Shaping a nanobody against an AbiEii/AbiGii toxin family nucleotidyl transferase

The target, from Gammaproteobacteria: MPTDFLSLFVTLNSSGSRYVVVGGLALVMHGIDRLTADVDLIVDLAPEASRAAVQALTTAGFRPLAPVDPLEFSNATVRRAWRTARHMEVFSFWDPDNRRPTVDLFLESPVPFDELWRDAALVELGDVSVRVASIAHLIRLKEIAGRPQDLQDIERLRTLPASSPP

The starting nanobody: QVQLQESGGGLVQAGGSLRLSCAVSGSISSFLVLGWYRQAPGKQREFVASIFWFGETAYRDSVKGRFTISRDNAKNTVYLQMNSLKPEDTAVYYCNARRSLVVTAPEEYNYWGQGTQVTVSS

The site combines target helices carrying Phe5, Leu6, Leu25 and Val28 to His30, a strand running from Ala121 to Leu125, and loops around Asp4 and Pro161. The nanobody meets it with its three binding loops, CDR1, CDR2 and CDR3. Numbering is sequential along each chain rather than by an antibody scheme.

All structures and outcomes here are computed, and none is measured. Each step mutates the baseline, the best design so far, and is compared with it.

Problem 1. True or false: proline in place of Phe52 in CDR2, with isoleucine in place of Leu101 in CDR3, is predicted to cost binding.

Solution. True, and heavily. In the baseline, Phe52 rests on target Leu125, while Leu101 nestles among target Met29, Val123 and Leu125. The variant has no reliable placement. Proline constrains the backbone and isoleucine branches close to it, so either could disturb this hydrophobic fit.

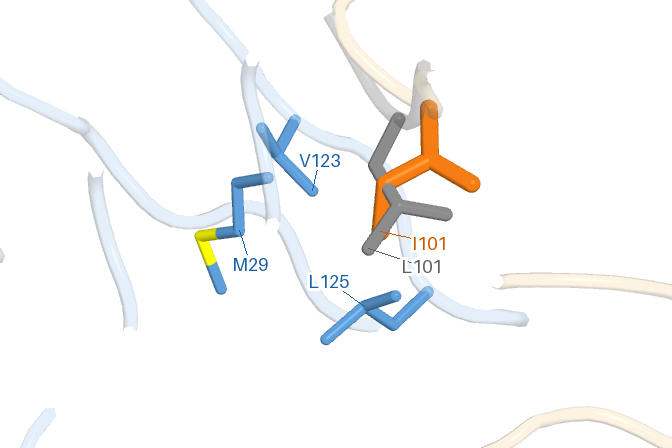
Isoleucine in place of Leu101 near target Met29, Val123 and Leu125, with the old side chain gray, the new one orange and target residues blue. The close-ups each come from a single predicted structure, whose polar contacts are dashed; the discussion ignores those that don't recur across predictions.

Problem 2. Is tryptophan in place of Phe52, with leucine in place of Ser100 in CDR3, a predicted improvement?

Solution. No, it is far worse. Ser100 hydrogen-bonds to the backbone of target Met29, which a leucine side chain cannot do, and tryptophan may be too bulky beside target Leu125. With no dependable model of the complex, both remain possibilities.

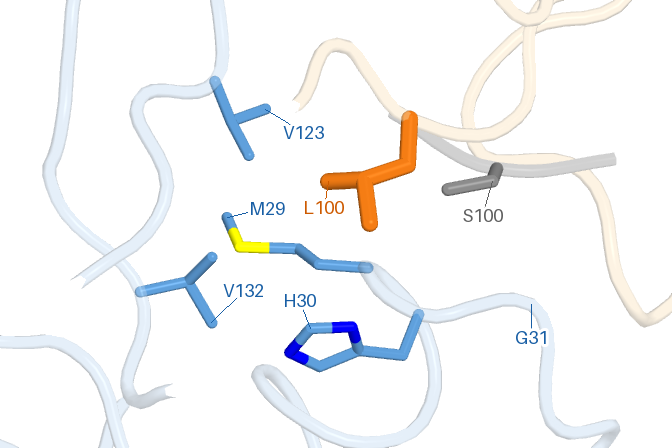
Leucine in place of Ser100, near target Met29, His30 and Gly31.

Problem 3. Would asparagine in place of Thr104 and methionine in place of Pro106, both in CDR3, be a predicted gain or loss?

Solution. A loss. Thr104 only grazes target Ser163, whereas Pro106 lies against target Pro161, Ala162 and Ser163. The variant's position is uncertain. Losing proline's rigid ring may loosen the loop, though the mutations cannot be separated.

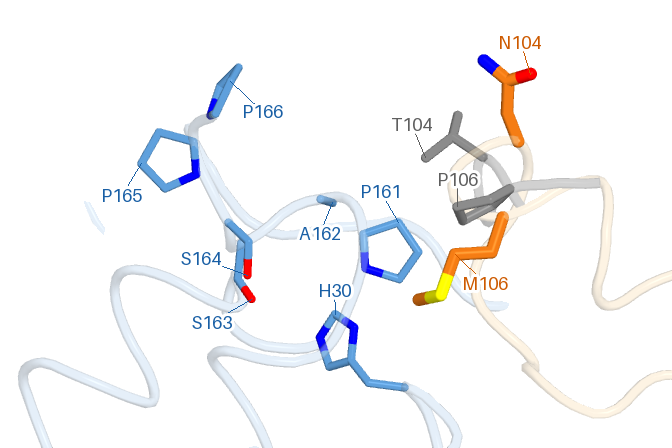
Asparagine in place of Thr104 and methionine in place of Pro106, near target Pro161 to Pro166.

Problem 4. True or false: phenylalanine in place of Glu56 in CDR2, with aspartate in place of Ser100, is expected to weaken binding.

Solution. True, by a wide margin, and no trustworthy pose emerges. Glu56 sits near the like charge of target Asp4 but hydrogen-bonds to the backbone of target Phe5 and Leu6. Phenylalanine removes both the repulsion and the bonding group. Aspartate, meanwhile, lacks the hydroxyl that Ser100 offers target Met29.

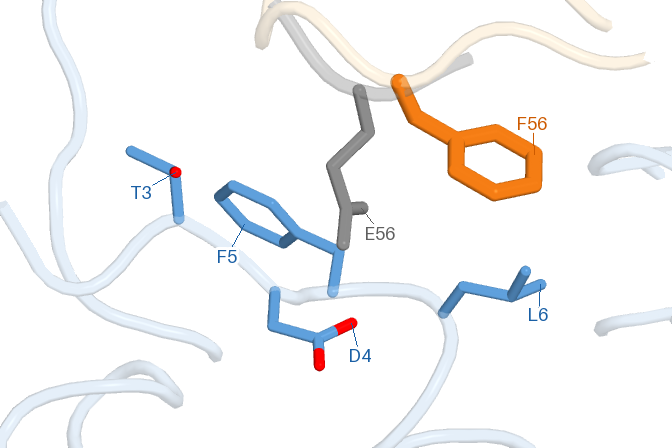
Phenylalanine in place of Glu56, near target Thr3, Asp4, Phe5 and Leu6.

Problem 5. Does alanine in place of both Val102 and Pro106 in CDR3 improve predicted binding?

Solution. No, it is a large setback. Val102 fits against target His30 and Ala121, and Pro106 against the target's Pro161 loop. Two alanines offer less surface, which may be why the variant finds no convincing position.

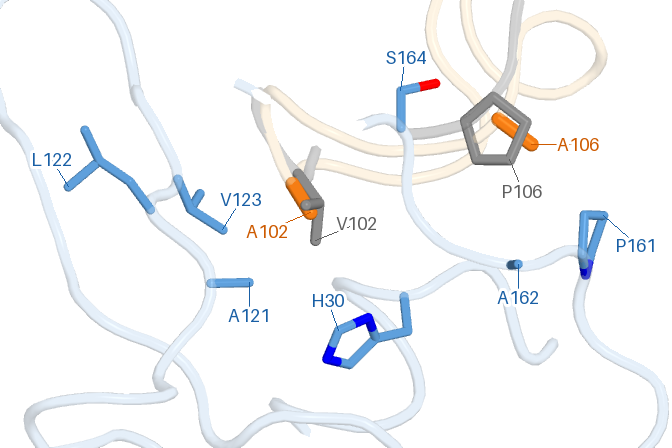
Alanine in place of Val102 and Pro106, near target His30, Ala121 and Pro161.

Problem 6. Would tyrosine in place of Phe54 in CDR2, with asparagine in place of Tyr109 in CDR3, be a predicted gain or loss?

Solution. Neither one, so the baseline stands. Tyr54 keeps the aromatic contact with target Phe5 and adds target Thr3. Asn109 gives up the contact with target Pro161, while nanobody framework residue Phe47 picks up target Gly126. These changes may be minor or may cancel.

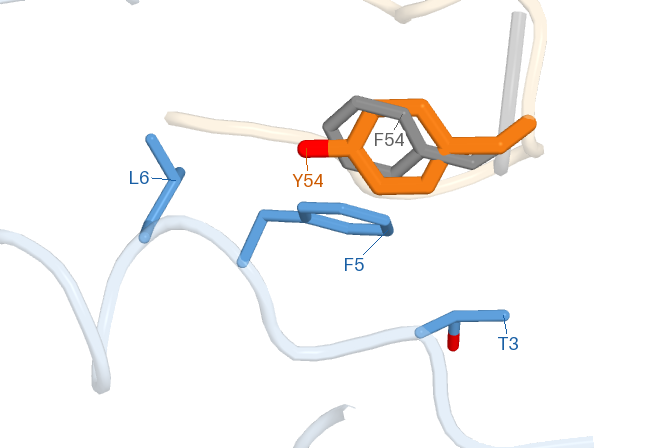
Tyrosine in place of Phe54, near target Thr3, Phe5 and Leu6.

Problem 7. True or false: valine in place of Leu32 in CDR1 is predicted to cost binding.

Solution. False; predicted binding improves, and Val32 joins the baseline. Leucine touches target Val28 and Met29, and valine only Val28. A lost contact does not explain a gain, but a shorter side chain may sit more comfortably against this helix.

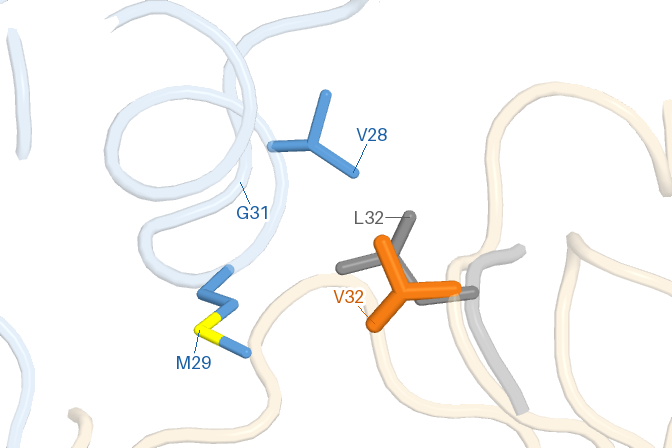
Valine in place of Leu32, near target Val28, Met29 and Gly31.

Problem 8. Is asparagine in place of Val32 a predicted improvement?

Solution. No, it is roughly equal, and valine stays. Asparagine trades the nonpolar contact with target Val28 for a hydrogen bond to that residue's backbone. The position seems to accept a compact side chain of either kind.

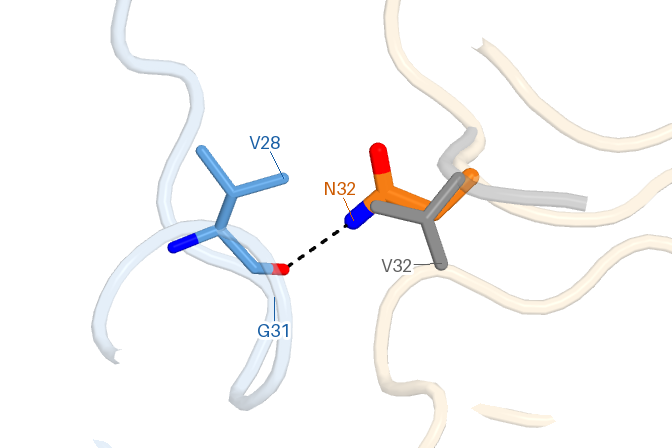
Asparagine in place of Val32, near target Val28 and Gly31.

Problem 9. Would phenylalanine in place of Trp53 and serine in place of Glu56, both in CDR2, be a predicted gain or loss?

Solution. A gain, and both are carried forward. The smaller ring still covers target Leu25 and Val28. Serine keeps the contact with target Leu6 and removes the negative charge beside target Asp4. Relief of that repulsion is plausible, but neither mutation is tested alone.

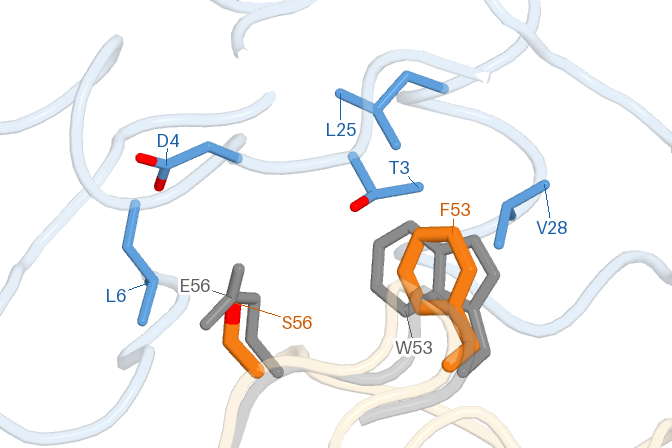
Phenylalanine in place of Trp53 and serine in place of Glu56, near target Asp4, Leu6, Leu25 and Val28.

Problem 10. True or false: leucine in place of Phe52, with asparagine in place of Glu108 in CDR3, is expected to weaken binding.

Solution. True. Leu52 now only brushes target Leu125, and Asn108 scarcely reaches target Pro161, where both predecessors made firm contact. Nanobody Phe54 also loses touch with Leu125. A new contact between nanobody Ser30 and target Asp33 apparently fails to compensate.

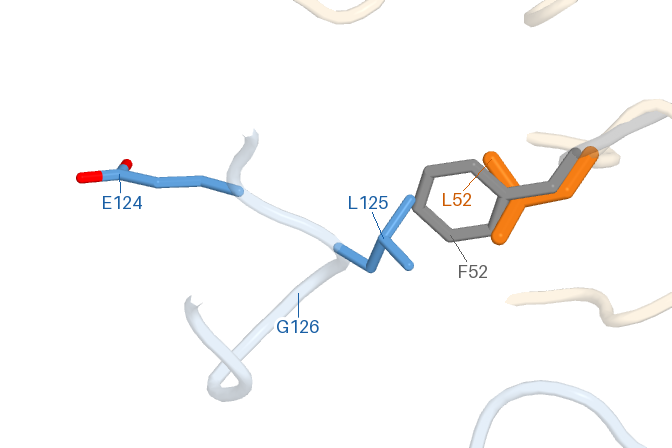
Leucine in place of Phe52, near target Glu124, Leu125 and Gly126.

Problem 11. Does valine in place of Ser56, with lysine in place of Leu101, improve predicted binding?

Solution. No, it falls far behind, with no reliable pose. Lysine would bring a charge among target Met29, Val123 and Leu125, a nonpolar patch suited to leucine. That is a likely cause, although valine, replacing serine beside target Leu6, may contribute.

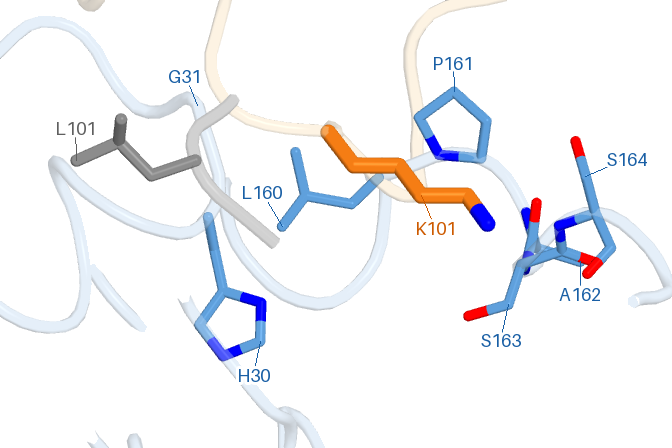
Lysine in place of Leu101, laid onto the baseline's pose, near target His30, Gly31 and Leu160 to Ser164.

Problem 12. Would tryptophan in place of Phe52, with serine in place of Pro106, be a predicted gain or loss?

Solution. A large loss. The baseline has Phe52 on target Leu125 and Pro106 on target Pro161 and Ser163, but the variant cannot be placed with confidence. Every replacement at either position has fared badly, though always alongside another mutation.

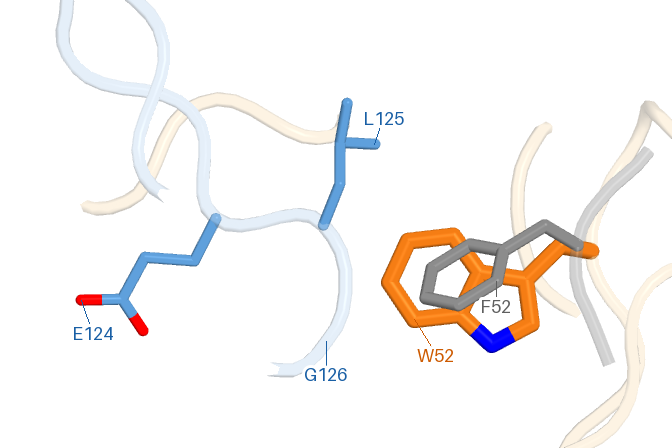
Tryptophan in place of Phe52, near target Glu124, Leu125 and Gly126.

Problem 13. True or false: tryptophan in place of Val103 and glutamine in place of Thr104, both in CDR3, are predicted to cost binding.

Solution. True, severely. Trp103 keeps the backbone hydrogen bond with target Leu122 but loses valine's snug fit against target Leu122 and Glu124. Position 104 merely trades a glancing touch on target Ser163 for one on Pro166. Valine favors extended strands and probably suits this pairing better than a bulky ring.

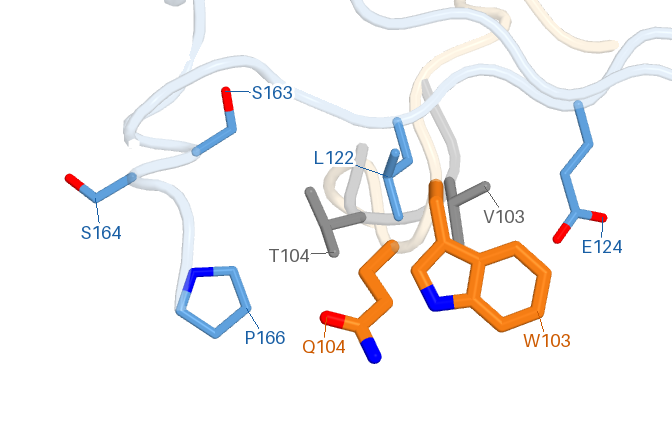
Tryptophan in place of Val103 and glutamine in place of Thr104, near target Leu122, Glu124, Ser163 and Pro166.

Problem 14. Is glycine in place of Leu101 a predicted improvement?

Solution. No, it is far worse, and no credible pose remains. This single mutation shows that Leu101 matters in its own right. Glycine leaves nothing to fill the space among target Met29, Val123 and Leu125, and may also make the loop more flexible.

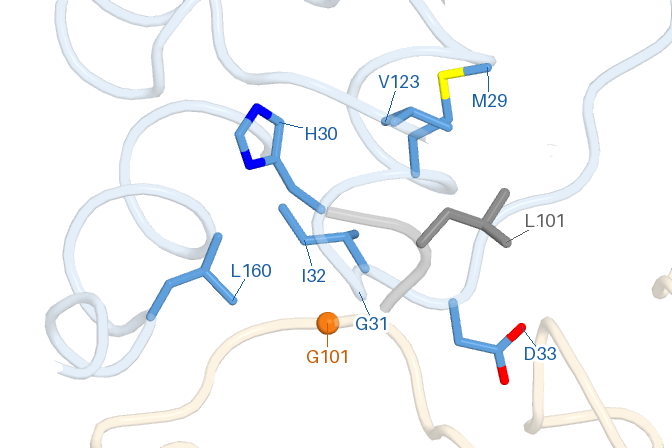
Glycine in place of Leu101, laid onto the baseline's pose, near target Met29, His30 and Val123.

Problem 15. Would glutamine in place of Ser56, with threonine in place of Ser100, be a predicted gain or loss?

Solution. A gain, and both enter the baseline. Gln56 keeps the contact with target Leu6 and adds hydrogen bonds to target Asp4 and the backbone of Phe5 and Leu6. It offers glutamate's reach without its charge. Thr100 preserves the bond to the backbone of target Met29 and adds contact with target His30, probably through its methyl group. Either or both may account for the gain.

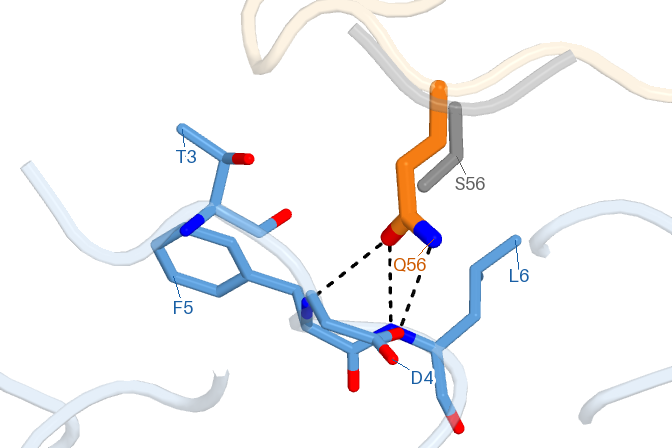
Glutamine in place of Ser56, near target Thr3, Asp4, Phe5 and Leu6.

Problem 16. True or false: leucine in place of Phe54 is expected to weaken binding.

Solution. True, greatly. Phe54 touches target Phe5 and Leu6, whereas leucine reaches only Phe5. Nanobody Gln56 also loses its hold on target Asp4 and its bond to the Phe5 backbone. An aromatic ring here, which the earlier tyrosine preserved, seems to help seat CDR2.

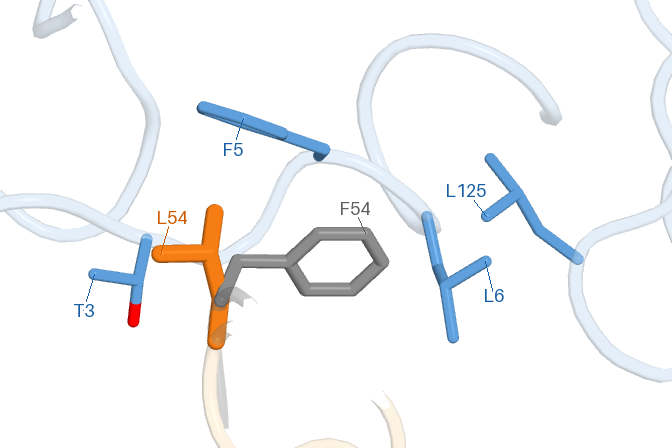
Leucine in place of Phe54, near target Thr3, Phe5, Leu6 and Leu125.

Problem 17. Does glycine in place of Leu101, with asparagine in place of Thr104, improve predicted binding?

Solution. No, it is worse. Gly101 retains the backbone hydrogen bond with target Met29, but the side-chain contacts with target Met29, Val123 and Leu125 vanish. Thr104 has no steady partner, and asparagine only skims target Ser164. The backbone bond alone appears insufficient.

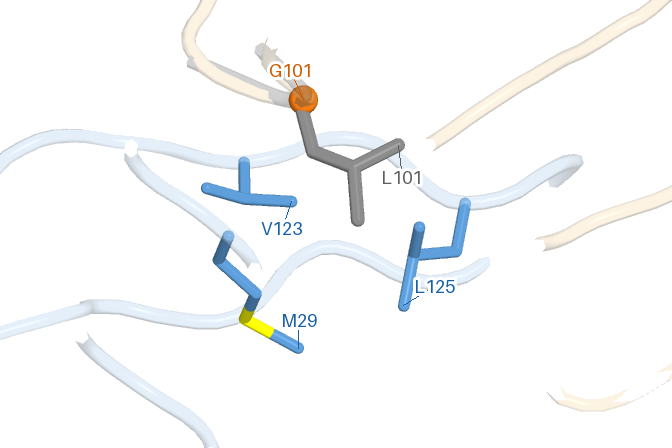
Glycine in place of Leu101, near target Met29, Val123 and Leu125.

The best design comes from step 15 and carries Val32, Phe53, Gln56 and Thr100. It is predicted to bind far better than the start, with moderate confidence in the modelled interface.

Its sequence: QVQLQESGGGLVQAGGSLRLSCAVSGSISSFVVLGWYRQAPGKQREFVASIFFFGQTAYRDSVKGRFTISRDNAKNTVYLQMNSLKPEDTAVYYCNARRTLVVTAPEEYNYWGQGTQVTVSS

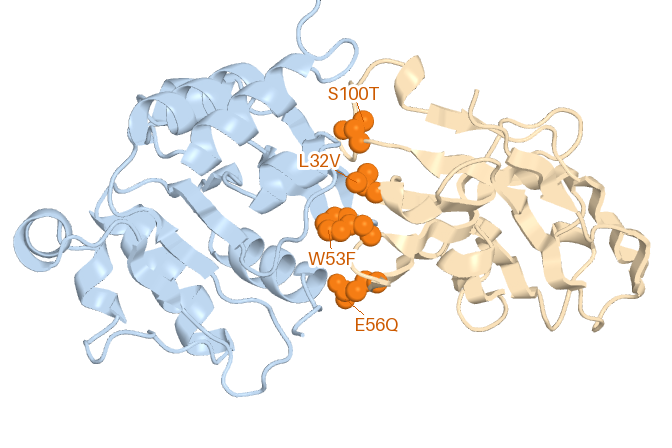
The final complex, with the target pale blue, the nanobody pale orange and side chains that differ from the start as orange spheres.

The predictions favor a hydrophobic center with neutral hydrogen-bonding groups around it. Single mutations give the clearest support for three nanobody positions: leucine at 101 to fill the target's Met29, Val123 and Leu125 patch, an aromatic ring at 54 against target Phe5 and Leu6, and a compact residue at 32 beside target Val28.

Paired mutations suggest the rest. They favor phenylalanines at 52 and 53 over target Leu125 and the Leu25 helix, glutamine at 56 beside target Asp4, and a small hydroxyl side chain at 100 for the target's Met29 backbone. They also favor keeping valines at 102 and 103 along the target strand, and proline at 106. The changes to avoid, on these predictions, are emptying or charging position 101, removing the ring at 54, putting tryptophan at 52 or 103, and placing a negative charge next to target Asp4.